# Substitutions in an antibody Fv against a BolA/IbaG family protein

The target is a BolA/IbaG family iron-sulfur metabolism protein from Bdellovibrionales.

Target sequence: MPENKNLFPEITDLGYNACSMTAEEMEKRLKATYPQSTVAVIDSRGDQHHFEIRIKAPELETKTLIERHQEIMSVFDKELKSGEIHALSIKTL

Starting heavy (HC) and light (LC) chains, each numbered sequentially: VH: QVQLVQSGAEVKKPGSSVKVSCKASGGSFSSPLSLYSWVRQAPGQGLEWMGGIIPIFGDTNYAQKFQGRVTITADESTSTAYMELSSLRSEDTAVYYCARALLQHPLDVWGQGTTVTVSS VL: DIQMTQSPSSVSTSVGDRVTITCRASQDIYKHLAWYQQKPGKAPKLLIYDASSLESGVPSRFSGSGSGTDFTLTISTLQPEDFATYYCQQSLSDVYTFGGGTKVDIK

Structure prediction before any mutation:
């Protein structure tokens, strides 16, 4: 795809780029939230809506599965509420 | 107070599959954030955690022993979790429980159990 | 998966006795350890969560202690209704695991 240079050629036609959630952007936000973490995000269906997060972080090591889900959900609360993210799978590295 | 009601007993042949249901009633299925687990117990044996699901996202985890044979799903519209175990063998004869965990309380509500008997 | 080793596997005891059951995790699980009671033909019942927190409605003769890898369930004065099998369970990892169980029987 030659689209990297033209990802935003026209806001009216490609406004979804400004609203799109990508695995890379999710990794960036998780790294900012957990600076000592190891993070990989996978767009599991290739649809920019279903993601698997693989994470190891000092802040999460002492927490349970449900607590980890709750914290990571809060990082993406806006996108979960807007429907940009339909599903998250969260796995410990 | 949430109650978990499971589907009835099953008799199965080796090599087949079984799907057990677990319906939550008397409270919210997915609020607060909930993990629905499947735990089995063979006759005279201990408890064995098979896997679980967080229904709001369909996020599943499976014990290594069952990876590849168990599938856990949930249907929020019917407040029901499901466990399907494939390639059944006689050692899969057990009582299968569903149980719910919350943020602060692991497995605090249990279903009544479903007996699955695998025999030729 | 985190291995949970429970001991003893059984104990024969009398009403009024103090009963101590131990559970050891194969790695640090902090305080994320629960204890369950199961009577024959019944589903397990949660007794203790977070190693030492008593579930609502559970008698105060039950207590839990420990953190890290070594945990203990104590029944201070055994009652007739306490004859049952007891299980520990860790809830730290993505995969839960139970101990092998301790059967508490009438002597």
């Amino acid at each position: 795809m030659p689209e990297n240079k033209n990802l935003f050629p026209e806001i009216t036609d490609l406004g979804y780029n400004a609203c799109s959630m990508t695995a890379e952007e999710m990794e960036k936000r998780l790294k900012a939230t957990y600076p000592q973490s190891t993070v990989a995000v996978i767009d599991s269906r290739g649809d920019q809506h279903h993601f698997e997060i693989r994470i190891k972080a000092p802040e999460l090591e002492t927490k349970t599965l449900i607590e980890r889900h709750q914290e990571i959900m809060s990082v993406f609360d806006k996108e979960l509420k807007s429907g940009e993210i339909h599903a998250l799978s969260i796995k410990t590295l | 107070q949430v109650q978990l009601v499971q589907s009835g007993a099953e008799v199965k042949k080796p090599g087949s599959s079984v799907k057990v249901s677990c319906k939550a009633s008397g409270g919210s299925f997915s609020s607060p954030l909930s993990l629905y687990s499947w735990v089995r117990q063979a006759p005279g044996q201990g408890l064995e955690w098979m896997g679980g699901i967080i229904p709001i996202f369909g996020d599943t985890n499976y014990a290594q022993k069952f990876q590849g044979r168990v599938t856990i799903t949930a249907d929020e519209s019917t407040s029901t979790a499901y466990m399907e175990l494939s390639s059944l063998r006689s050692e899969d004869t057990a009582v299968y429980y569903c149980a719910r965990a919350l943020l602060q309380h692991p497995l605090d509500v249990w279903g009544q159990g479903t007996t699955v008997t695998v025999s030729s | 998966d985190i291995q949970m080793t429970q001991s003893p596997s059984s104990v024969s005891t009398s009403v009024g006795d103090r009963v101590t059951i131990t559970c050891r995790a194969s790695q640090d699980i902090y305080k994320h350890l629960a204890w369950y009671q199961q009577k024959p033909g019944k589903a397990p019942k949660l007794l203790i969560y977070d190693a030492s927190s008593l579930e609502s409605g559970v008698p105060s003769r039950f207590s839990g202690s420990g953190s890290g890898t070594d945990f203990t369930l104590t029944i201070s004065t055994l009652q007739p209704e306490d004859f049952a099998t007891y299980y520990c369970q860790q809830s730290l990892s993505d995969v839960y695991t139970f101990g092998g169980g301790t059967k508490v029987d009438i002597k």

All structures and binding outcomes here are computed predictions, not laboratory measurements.

1. The first variant is HC Q104D + LC S91G. HC Q104 has no lasting target contact, and LC S91 only grazes target T64 and L65. Predicted binding is far weaker, so the starting sequence remains the working design, the best so far. No reliable pose emerges, and the sparse original contacts do not explain the loss.

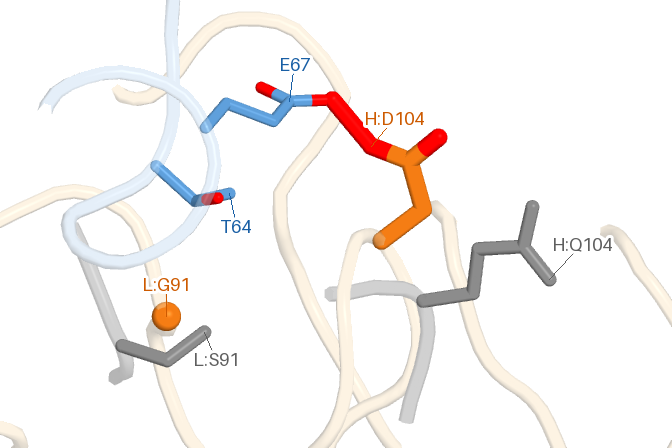
HC Q104D + LC S91G near target T64 and E67, with old side chains gray, new ones orange and target residues blue. Dashes in these pictures mark polar contacts in a single prediction; the discussion ignores those that don't recur across predictions.

2. LC L92F changes a leucine that rests against target T62 and hydrogen bonds through its backbone to target R68. The variant ranks far worse and is dropped. Its placement is uncertain; the larger, rigid ring may be hard to accommodate in this version of the interface.

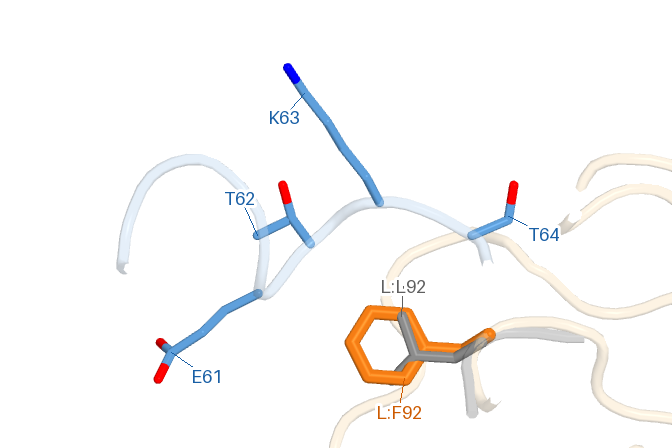
LC L92F with target E61, T62, K63 and T64.

3. HC L35 lies against L65 and I66 on a target helix. With HC L35R the modelled interaction gets weaker, and the leucine stays. The model cannot place this variant reliably, plausibly because a charged side chain suits these hydrocarbon neighbours poorly.

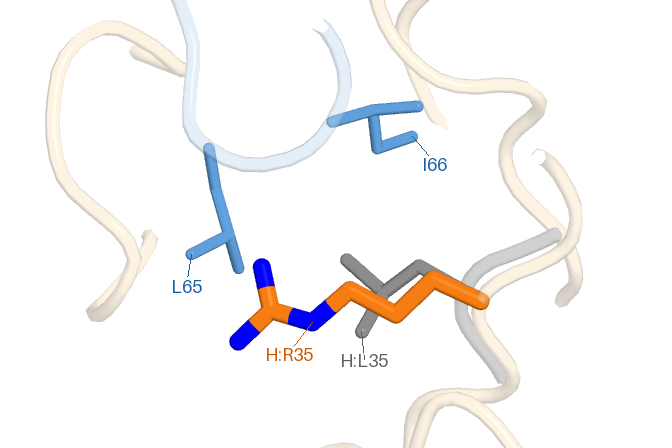
HC L35R with target L65 and I66.

4. HC I54V + LC S91L shortens a residue touching target H69 and enlarges one that skims target T64 and L65. The pair is expected to be a much weaker binder and is discarded. With no dependable pose, lost packing at the first site cannot be distinguished from crowding at the second.

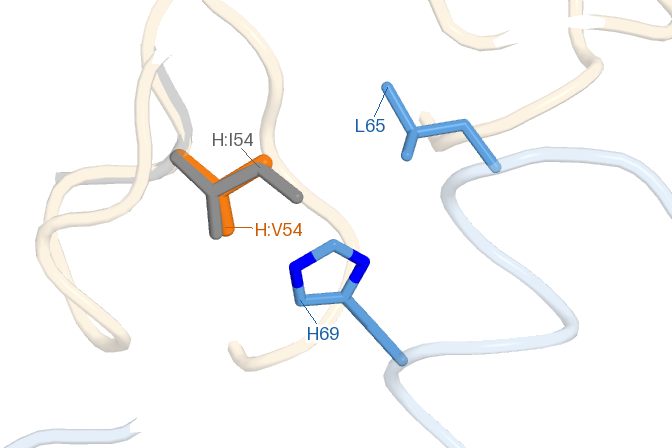
HC I54V with target L65 and H69.

5. HC L35N + LC Y30F puts an amide in place of the leucine on target L65 and I66, and removes the hydroxyl from the tyrosine on target T62. This ranks far worse, leaving the working design unchanged. The binding mode is unresolved. A polar group on a hydrophobic patch is a likely cost, though neither substitution is tested alone.

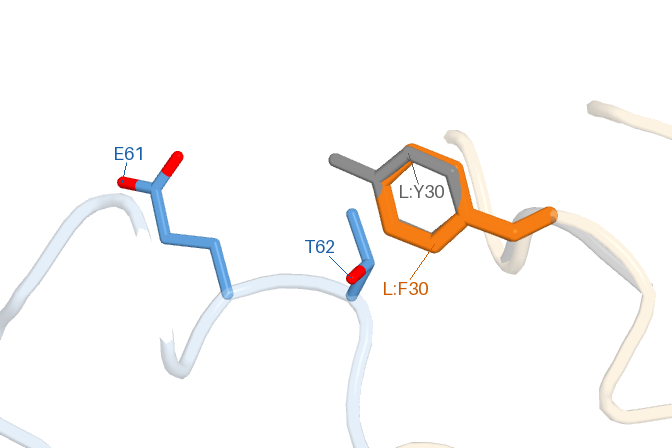
LC Y30F with target E61 and T62.

6. HC I56T + HC F57T introduces neighbouring threonines into CDR-H2. HC I56 has no persistent contact, while HC F57 meets target M73, L80 and A87. Predicted binding is stronger, and this becomes the working design. HC T56 now touches target M73, and HC T57 lies against target H69, L88 and I90. HC I54 gains target L65 as HC L35 loses it, HC L103 leaves target Q70, and LC D94 loses its hydrogen bond to the target T92 backbone. Together, the smaller side chains may let the loop settle between the target's helix and strand.

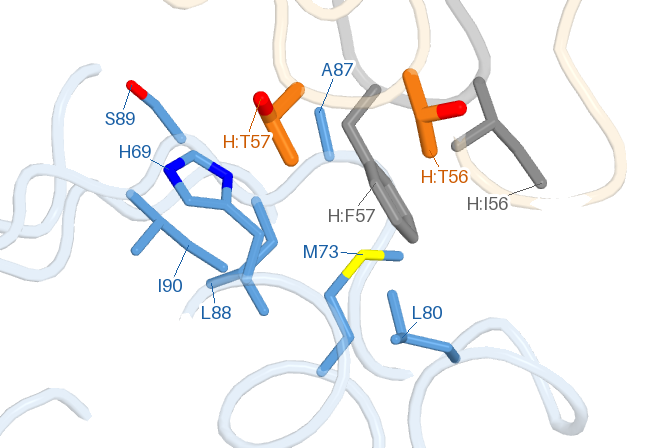
HC I56T + HC F57T with target H69, M73, L80 and A87 to I90.

7. HC T56S + HC A101S trims the threonine on target M73 and adds a hydroxyl to an alanine that brushes target I66. The modelled interaction gets much weaker, so both are rejected. No trustworthy pose results. Each change makes a site beside a hydrophobic residue more polar, which may be the problem.

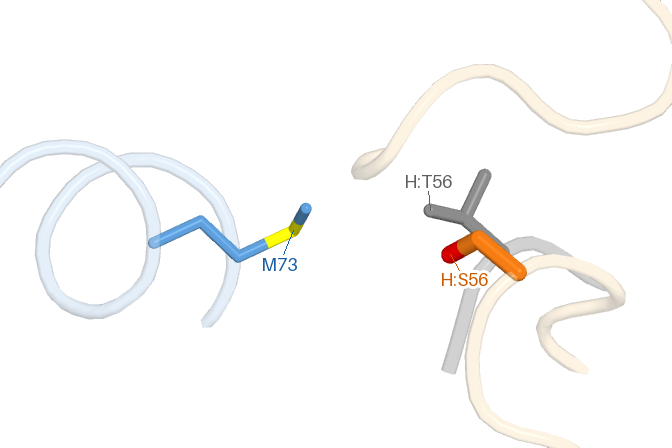
HC T56S with target M73.

8. HC A101G + HC L103V shrinks two CDR-H3 residues, the alanine at the edge of target I66 and the leucine against target I66 and E67. The variant ranks far below the working design and is set aside. Its position is unclear, but less coverage of target I66 and a looser loop could both contribute.

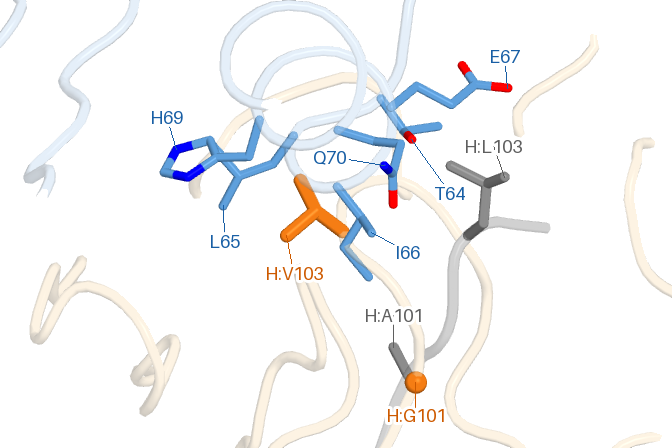
HC A101G + HC L103V with target T64 to E67, H69 and Q70.

9. HC L35G + LC D94Y removes a side chain contacting target I66 and replaces an aspartate that now only skims target L65 and R68. Predicted binding is much weaker, and neither is kept. The model finds no settled arrangement. Glycine may leave a cavity, while tyrosine gives up a negative charge near the arginine.

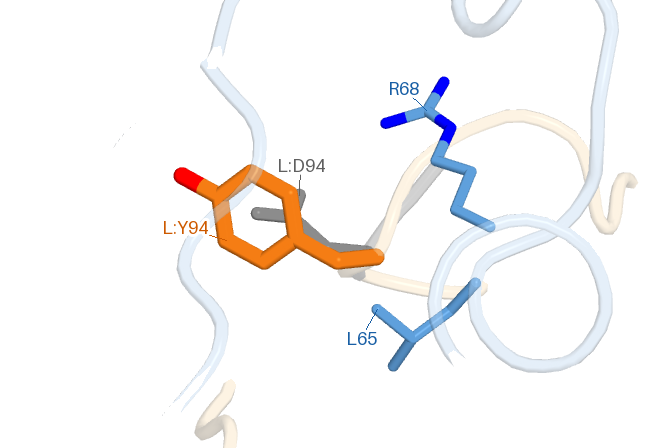
LC D94Y with target L65 and R68.

10. LC L92F returns, now alongside the CDR-H2 threonines. The leucine still touches target T62 and bonds through its backbone to target R68. The variant ranks worse and is not retained. The phenylalanine meets target E61 and T62, but the backbone bond disappears, as does a hydrogen bond from HC N61 to target K91. The ring may shift the binder at the expense of these polar contacts.

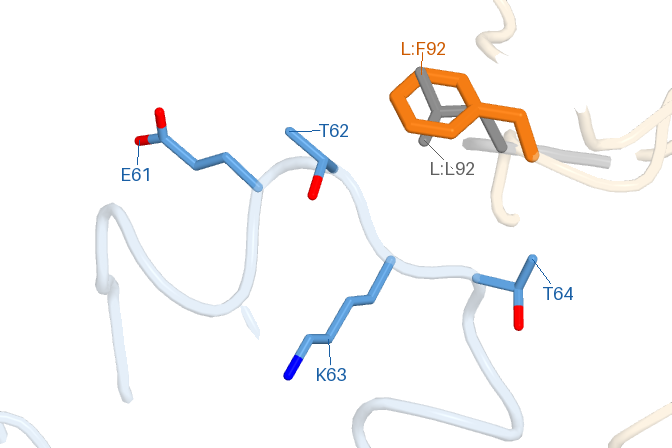
LC L92F beside target E61 to T64.

11. LC Y30N replaces the CDR-L1 tyrosine that leans on target T62. This is expected to be a stronger binder and becomes the working design. The asparagine makes no regular contact, and LC H32 loses its hydrogen bond to the target T62 backbone. These losses do not explain the gain, though a smaller residue might let the rest of the interface seat more comfortably.

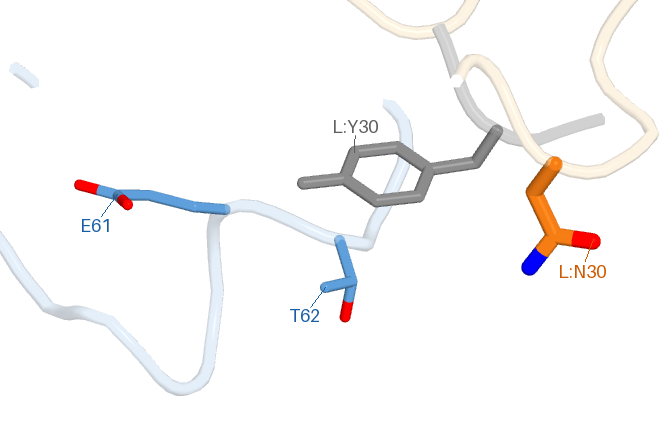
LC Y30N with target E61 and T62.

12. HC D59Q neutralizes an aspartate that hydrogen bonds to target H69 and forms a salt bridge with target K91. Predicted binding is essentially unchanged, so the aspartate stays. Glutamine keeps the bond to target H69, still lies against both residues and reaches the target T92 backbone. That new hydrogen bond may offset losing the salt bridge and the bonds from HC T60 and N61 to target K91.

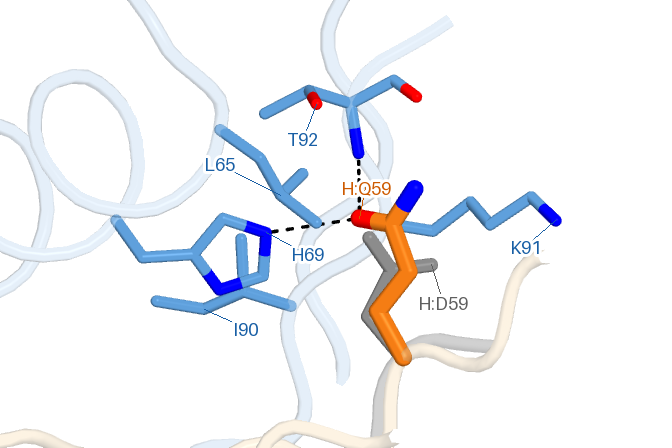
HC D59Q with target L65, H69 and I90 to T92.

13. HC T56G + HC T57F + HC D59E reworks CDR-H2. HC T56 touches target M73, HC T57 now hydrogen bonds to target H69 and pairs backbone to backbone with target I90, and HC D59 bridges to target K91. The combination ranks far worse and is dropped. No convincing pose remains. The returning ring may obstruct the backbone pairing, but the other substitutions could be equally responsible.

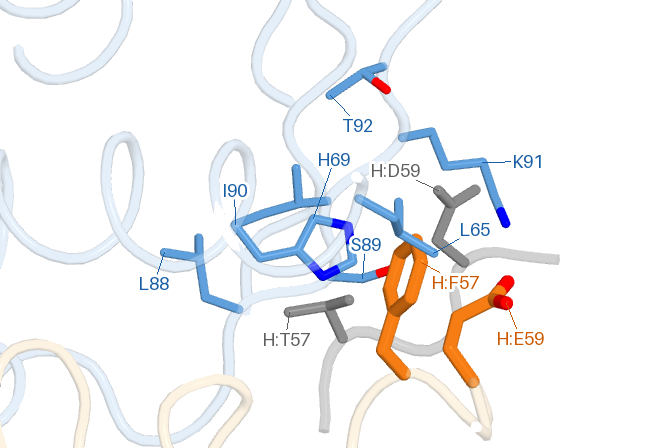
HC T57F + HC D59E with target L65, H69 and L88 to T92.

14. HC L33F + HC L35I + LC S91K alters residues facing the target helix. HC L33 contacts target I66, H69 and Q70, HC L35 contacts target I66, and LC S91 grazes target T64. The modelled interaction gets far weaker, and the working design stands. The pose is undetermined; extra bulk, altered branching or the new charge could each disturb the fit.

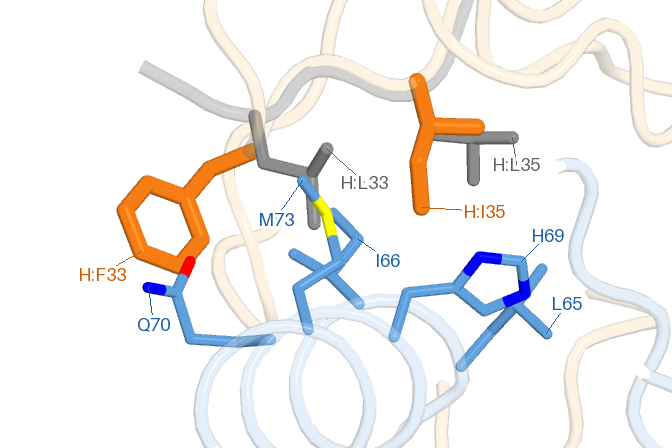
HC L33F + HC L35I with target L65, I66, H69, Q70 and M73.

15. In HC L102T + LC L92F + LC S93G, HC L102 starts out just brushing target I66. LC L92 by now only skims target T62 to L65 and R68, and LC S93 has no consistent contact. The variant ranks better, and all three are carried forward. LC F92 rests on target T62, while the other two positions remain peripheral. The adjacent glycine or the earlier LC Y30N may make room for a ring that previously lowered the ranking, but no variant isolates the cause.

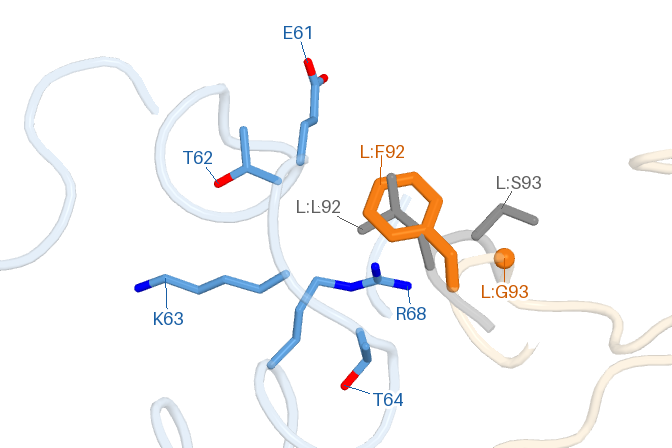
LC L92F + LC S93G with target E61 to T64 and R68.

16. HC L33F + HC L103I changes the leucine on target H69 and Q70 and the one on target I66 and E67. The result is expected to bind far more weakly, so both leucines stay. It has no reliable placement, perhaps because the helix surface tolerates little change in side-chain shape.

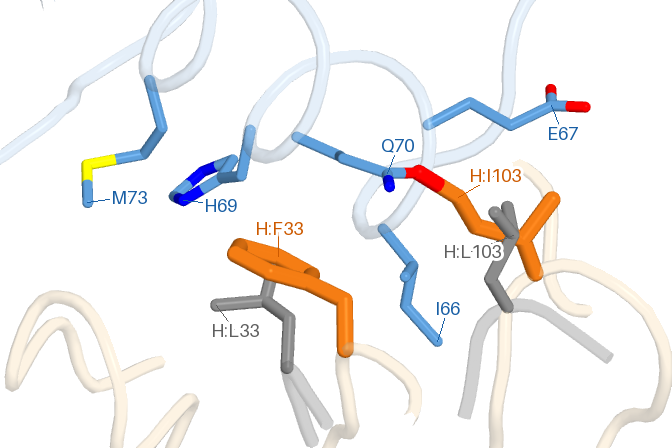
HC L33F + HC L103I with target I66, E67, H69, Q70 and M73.

17. HC T60I + HC Q104E replaces a threonine whose backbone hydrogen bonds to target K91 and a glutamine with no stable contact. Predicted binding is stronger, and both join the working design. HC I60 only grazes target K91, and HC E104 stays clear of the target, so direct contacts do not account for the improvement.

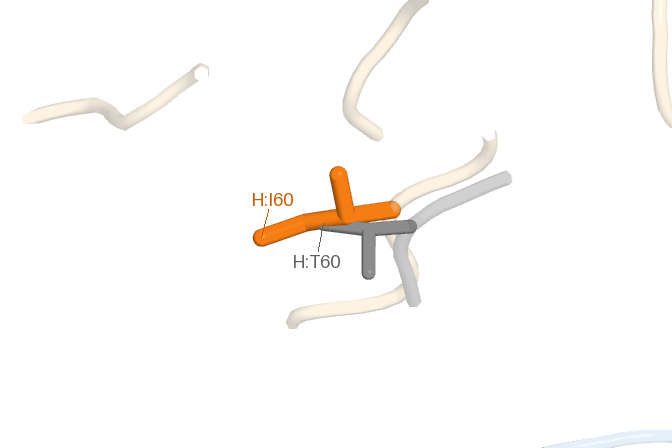
HC T60I, with no target residue close enough to draw.

This last variant is the best overall and ranks far better than the start, with a confidently predicted interface. It carries HC I56T + F57T + T60I + L102T + Q104E and LC Y30N + L92F + S93G.

Final sequences: VH: QVQLVQSGAEVKKPGSSVKVSCKASGGSFSSPLSLYSWVRQAPGQGLEWMGGIIPTTGDINYAQKFQGRVTITADESTSTAYMELSSLRSEDTAVYYCARATLEHPLDVWGQGTTVTVSS VL: DIQMTQSPSSVSTSVGDRVTITCRASQDINKHLAWYQQKPGKAPKLLIYDASSLESGVPSRFSGSGSGTDFTLTISTLQPEDFATYYCQQSFGDVYTFGGGTKVDIK

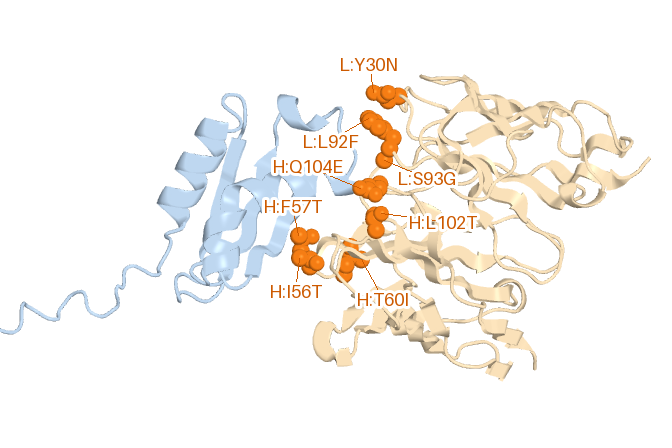
The final complex, with the target pale blue, the binder pale orange and substituted side chains as orange spheres.

The predictions favor aliphatic side chains against the target helix: HC L33 on H69 and Q70, HC L35 on I66, HC I54 on L65 and H69, and HC L103 on I66 and E67. Every variant altering these binder residues ranks worse, although only HC L35R is tested alone.

Between helix and strand, they favor compact threonines at HC 56 and 57, which cover target M73, with HC T57 also bonding to target H69 and the I90 backbone. HC D59 pairs with target K91, though glutamine does about as well, and LC D94 pairs with target R68. At the target loop, LC H32 touches T64, asparagine is preferred to tyrosine at LC 30, and LC F92 on T62 is favored only in combination with other substitutions.

The predictions argue against charge or lost packing at HC 35 and, less certainly, against aromatic bulk at HC 33 or 57, reshaping HC L103, and replacing HC A101 or LC S91.